# Refining a nanobody against methylmalonyl-CoA epimerase

The starting design was a nanobody of 112 residues directed at methylmalonyl-CoA epimerase. All structures and binding changes described here were computed, not measured in the lab.

Target sequence: MHFDHIGIATPDAAGLAALFEELFDAPVAHEETFDGMTVVFLELEDGYFELLEPHEEGAISKFLDKRGGGIHHVALETDDIEGALQTARDAGVGLIDEEPRPGAWGHDVAFLHPKSTGGVLVEFVSH

Starting design: EVQLVESGGGLVQAGGSLRLSCVASGIDSGLAWAAWYRQPPGNERDWVATIVDSGTTYADSVKGRFTVSRDNAKNTLYLQMNSLEPEDTATYYCWDLFDDIWGQGTLVTVSS

Residues are numbered sequentially along each chain, not by an antibody scheme.

The binder sat across several target loops and neighbouring helical residues. In CDR1, A32 rested on target G58 and A59, while W33 lay against target A59, H72, I96, F111 and L121. In CDR2, V52 met target R101, S54 hydrogen-bonded to target D35, and D53 to the backbone of target A59.

In CDR3, W95 and L97 engaged target H113, F98 leaned on target K66, and D99 and D100 formed salt bridges with target K66 and K115 respectively. From the framework, Y37 hydrogen-bonded to target E98, and W47 covered target E98 and E99.

1. With F98D in CDR3, the variant was predicted to outperform the starting design. The phenylalanine had leaned on target K66, whereas the aspartate lay against target K62, which also gained a salt bridge from binder D96. An acid plausibly suited these lysines better than an aromatic ring did. The variant became the working design.

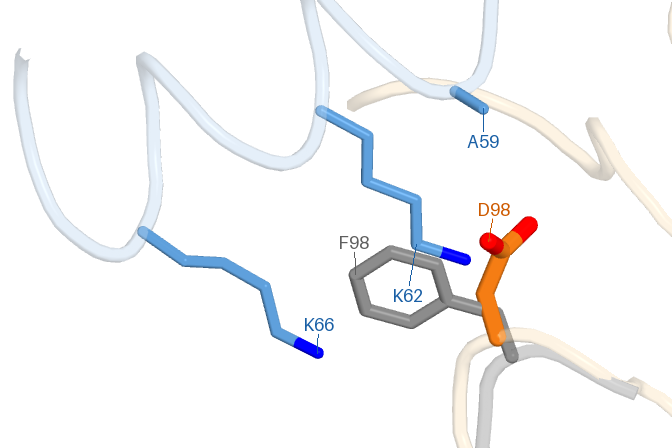
F98D beside target A59, K62 and K66, with the old side chain gray, the new one orange and target residues blue. Only one of the repeated predictions is pictured each time, with dashes for its possible hydrogen bonds; a bond that most other predictions lack is treated as absent in the text.

2. Following W95D in CDR3, the binder was expected to bind far more weakly. The tryptophan had rested against target H113 and K115, but the aspartate made no lasting contact. It was probably too short to replace the broad ring, even with a lysine nearby. W95 stayed.

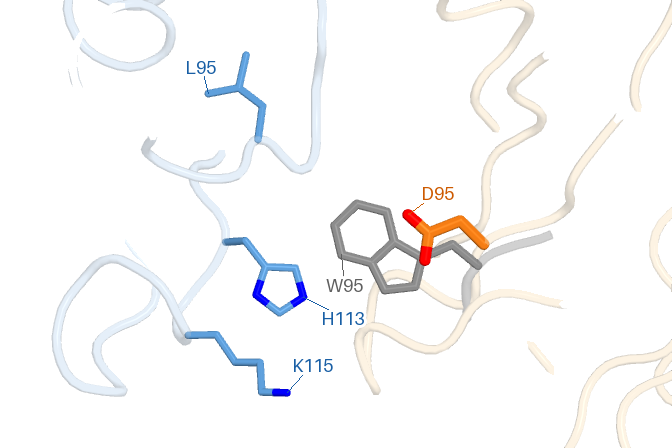
W95D with target L95, H113 and K115.

3. Introducing W33I into CDR1 lowered the predicted affinity. Isoleucine kept target A59 but no longer reached H72, I96, F111 or L121. Binder W95 also lost target K115, and binder D96 lost its bridge to target K62. In this setting, the lost contacts apparently went uncompensated, and the swap was set aside.

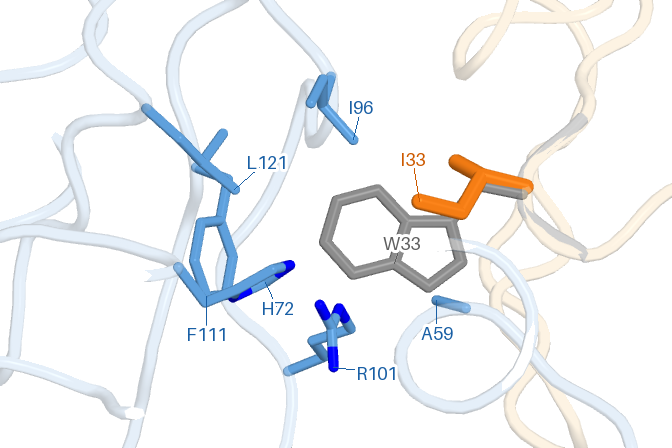
W33I with target A59, H72, I96, R101, F111 and L121.

4. The modelled effect of T50I in CDR2 with D99G in CDR3 was greatly reduced target engagement. T50 had only grazed target I96, while D99 had bridged target K62 and K66. The variant could not be placed reliably on the target. Losing the charge pairs may have mattered, but either swap could have been responsible, and neither was kept.

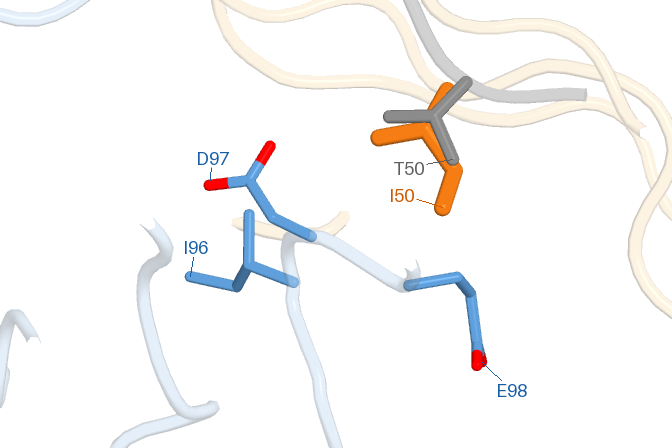
T50I with target I96, D97 and E98.

5. Against a variant with L97H and D100Y in CDR3, the working design was predicted to be much the better binder. L97 had touched target I96 and made a backbone hydrogen bond to target H113, and D100 had paired with target K115. No dependable binding mode emerged for the variant. A hydrophobic side chain and a charge were replaced together, so their costs could not be separated. Both swaps were dropped.

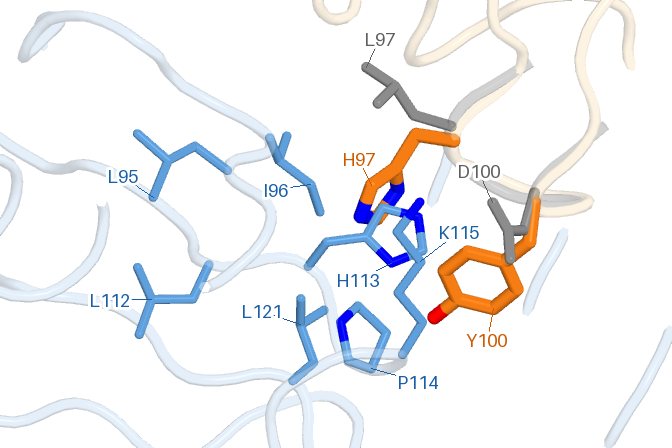
L97H and D100Y, laid onto the earlier design's pose, with target L95, I96, H113 and K115.

6. After D53N in CDR2 and D98E in CDR3, the computed binding was weaker. N53 kept the hydrogen bond to the backbone of target A59 and replaced a like-charge encounter with target D35 by a hydrogen bond. The longer E98 touched target A59 instead of K62. That shift may have outweighed an apparently favourable change at 53, though neither swap was tested alone. Both aspartates stayed.

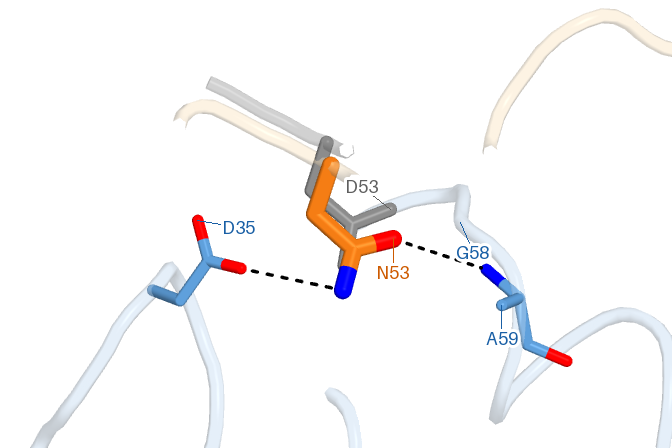
D53N with target D35, G58 and A59.

7. Introducing A32W into CDR1 raised the predicted affinity. Tryptophan kept alanine's contacts with target G58 and A59 and extended to E57. Binder Y37 also settled against target E98, although binder D96 lost its bridge to target K62. The broad ring probably helped by covering more of a loop where glycine leaves the backbone accessible. The swap was carried forward.

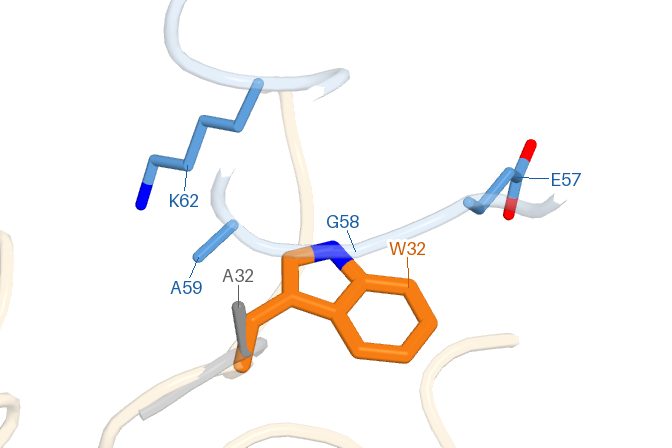
A32W with target E57, G58, A59 and K62.

8. With D28T in CDR1, modelled engagement was comparable to that of the working design. The aspartate had only brushed target K66, and threonine made no steady contact, so there seemed little to lose at this side chain. D28 was retained.

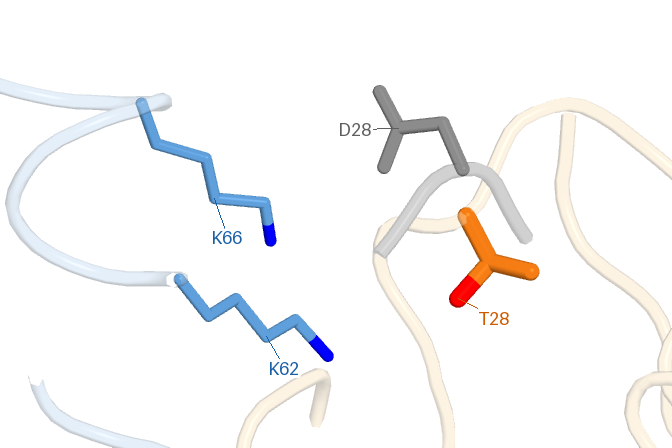
D28T with target K62 and K66.

9. A variant carrying S29E in CDR1 was predicted to roughly match the working design. Glutamate kept serine's contact with target K62 and added K66, but it also approached the acidic target D65. The extra contact and the repulsion may have cancelled, and the swap was not adopted.

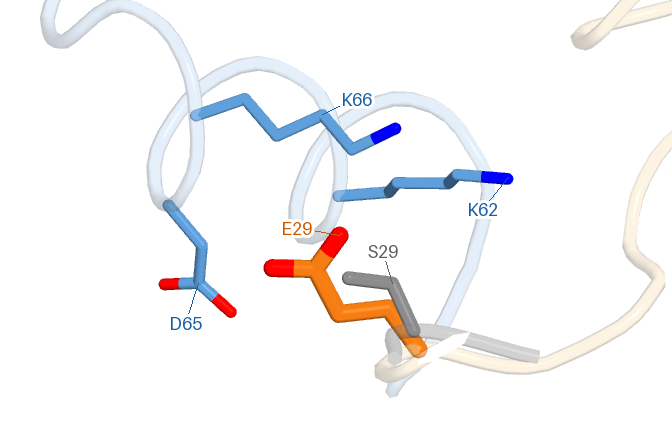
S29E with target K62, D65 and K66.

10. Following W32F in CDR1, the binder was expected to bind more weakly. Phenylalanine still met target E57 and G58, but touched K62 in place of A59. An aromatic ring alone seemed insufficient, perhaps because the larger indole fitted this stretch better. W32 stayed.

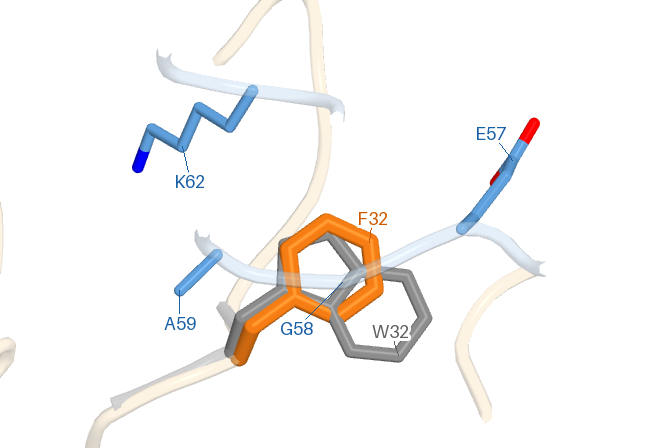
W32F with target E57, G58, A59 and K62.

11. Introducing D100S into CDR3 sharply lowered the predicted affinity. The aspartate had lain against target H113 and formed a salt bridge with target K115. With serine, the binder's position became uncertain. This single swap suggested that the charge pair was an anchor that a small neutral side chain could not replace. D100 was kept.

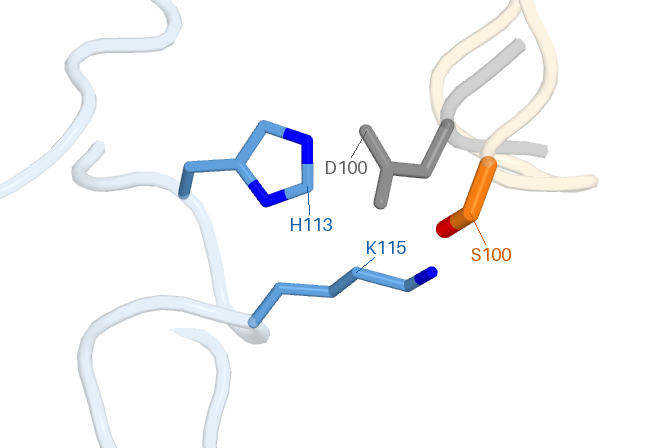
D100S with target H113 and K115.

12. The modelled effect of G55S in CDR2 was improved engagement. Glycine had made no steady contact, and serine only skimmed target R101, so the contacts did not really explain the gain. S55 entered the working design.

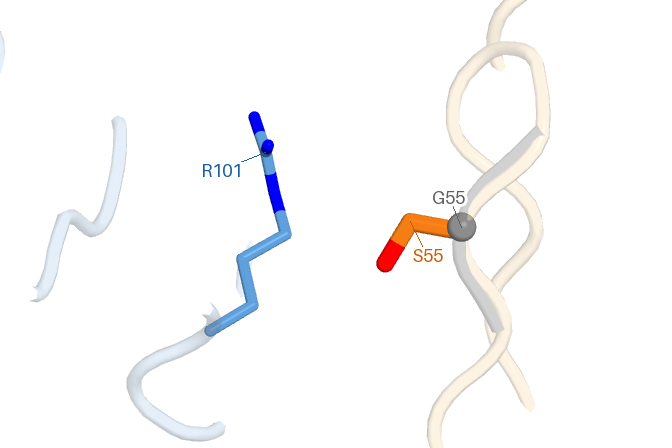
G55S with target R101.

13. With S29H in CDR1 and V52D in CDR2, the variant was predicted to fall far behind the working design. S29 had touched target K62 and V52 had rested on target R101. An acid near arginine might look attractive, but the variant gave no trustworthy arrangement in which to check that pairing. The loss could not be assigned to either swap, and both were discarded.

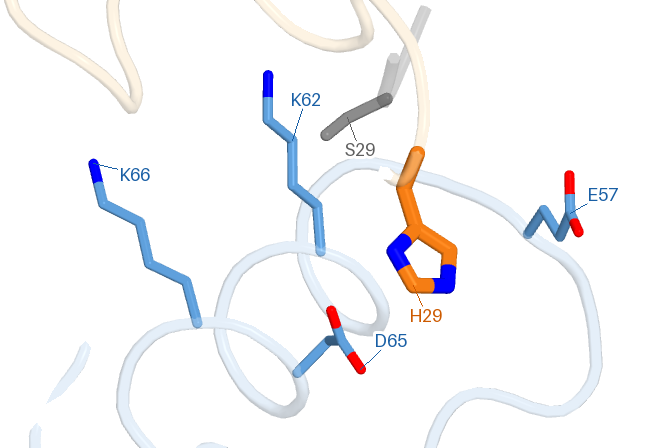
S29H with target E57, K62, D65 and K66.

14. After S29G and W33I in CDR1, the computed binding was stronger. G29 kept only a faint touch on target K62, and I33 again held just target A59. However, binder D28 gained a backbone hydrogen bond to target K66, and binder L97 now pressed against target H113. Since W33I alone had hurt in trial 3, its effect appeared to depend on context: glycine may have let the loop settle differently, and W32 and S55 had also arrived since then. Both swaps were carried forward.

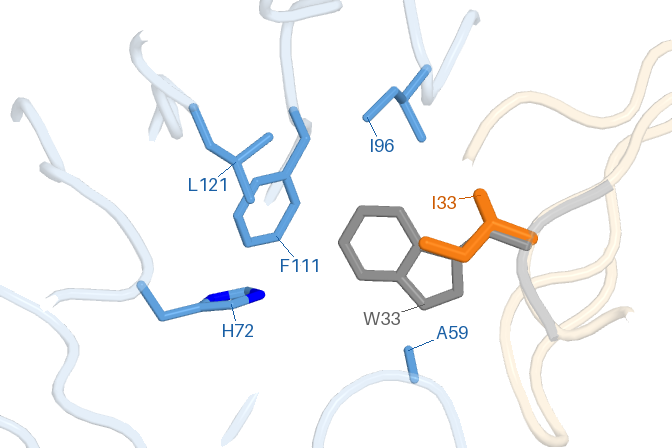
W33I with target A59, H72, I96, F111 and L121.

15. Introducing D99N into CDR3 left the predicted affinity about the same. Salt bridges to target K62 and K66 gave way to a glancing contact with K62, while binder D28 gained a backbone hydrogen bond to that lysine. The charge at 99 thus seemed dispensable here, which cautioned against blaming trial 4 on charge alone. The working design kept D99.

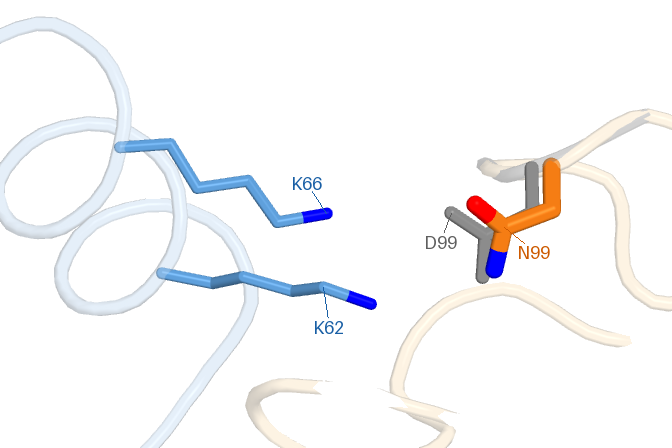
D99N with target K62 and K66.

16. With W32A in CDR1, modelled engagement was reduced. Alanine held target G58 and A59 but gave up E57 and K62. Binder D28 lost its backbone hydrogen bond to target K66, and a new salt bridge from binder D98 to that lysine evidently did not make up the difference. This again pointed to the value of a large ring, and W32 remained.

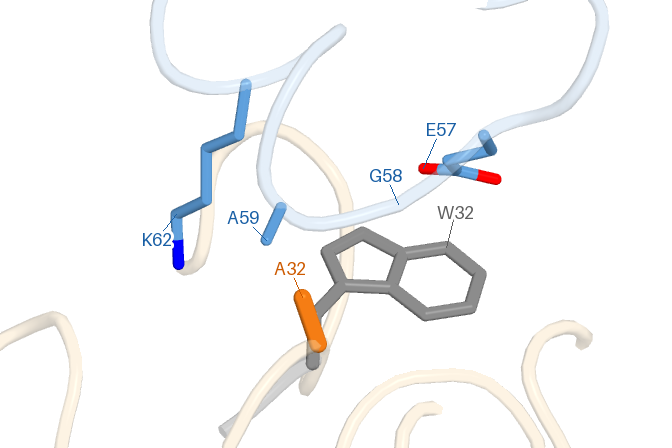
W32A with target E57, G58, A59 and K62.

17. Against a variant with T50P in CDR2, the working design was predicted to be by far the better binder. Threonine had only lightly touched target I96 and D97, yet the variant could not be positioned with confidence. Proline restricts the backbone and removes an amide hydrogen, so it may have disturbed the binder's own structure. T50 stayed.

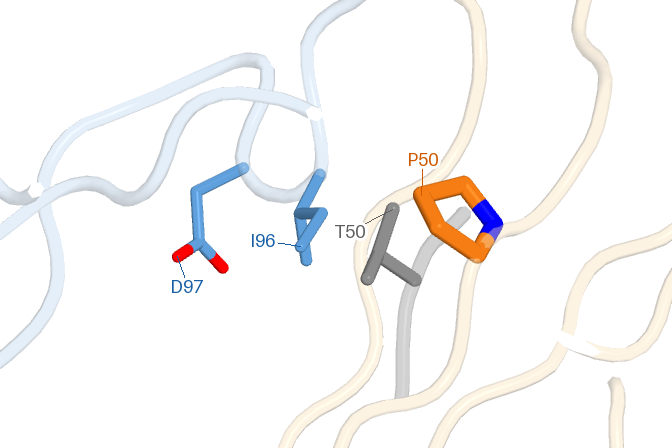
T50P with target I96 and D97.

18. Following D53R in CDR2, the binder was expected to bind far more weakly. Arginine formed salt bridges with target D35 and E56 and hydrogen bonds to the backbone of target D35 and E57, but gave up the bond to target A59. In CDR1, D28 lost its backbone hydrogen bond to target K66, and G30 and W32 lost their hold on target K62. Accommodating the long side chain probably cost more than its charge pairs returned, and the swap was rejected.

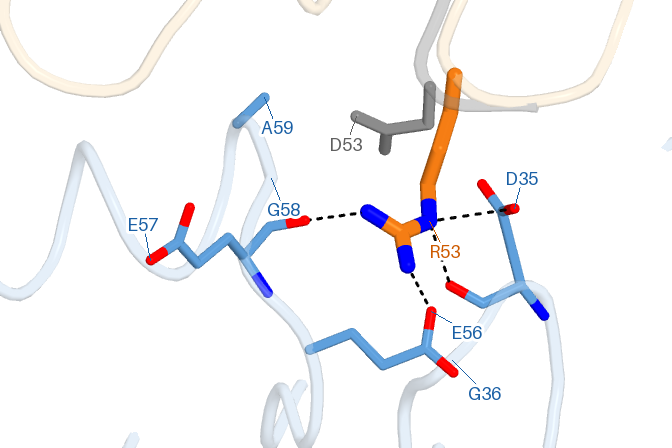
D53R with target D35, G36, E56, E57, G58 and A59.

The best design overall came from trial 14. It carried S29G, A32W, W33I, G55S and F98D, and was predicted to bind far better than the starting design, with a confidently modelled interface.

Final design: EVQLVESGGGLVQAGGSLRLSCVASGIDGGLWIAAWYRQPPGNERDWVATIVDSSTTYADSVKGRFTVSRDNAKNTLYLQMNSLEPEDTATYYCWDLDDDIWGQGTLVTVSS

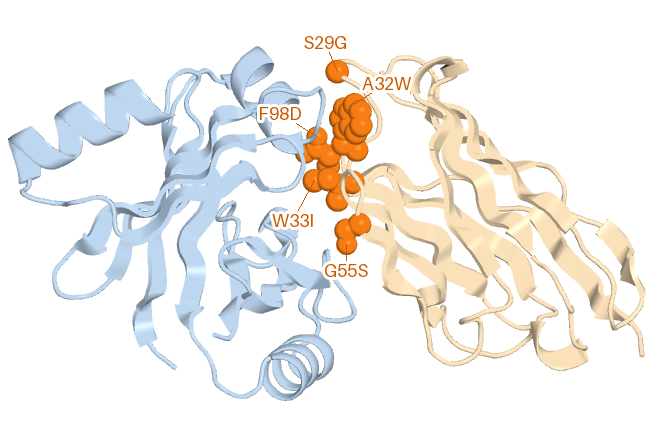
The whole final complex, with the target pale blue, the binder pale orange and the side chains that differ from the start as orange spheres.

The predictions favoured a binder that held target H113 and K115 with a broad aromatic at 95 and an aspartate at 100, alongside a leucine at 97 reaching target I96. They preferred tryptophan at binder position 32, over phenylalanine or alanine, to cover target E57 to A59, and aspartate over phenylalanine at 98, where it finally bridged target K62. Serine was favoured at 55 for unclear reasons, and isoleucine at 33 succeeded only in the design that also had G29, W32 and S55. Binder Y37, W47 and S54 supplied further contacts but were never varied.

The predictions argued against shrinking 32, putting aspartate at 95, removing the acid at 100, or placing proline at 50 or arginine at 53. They tolerated T28, E29 and N99 without gain. Above all, they favoured keeping CDR1 and CDR3 seated together over adding salt bridges at the expense of that fit.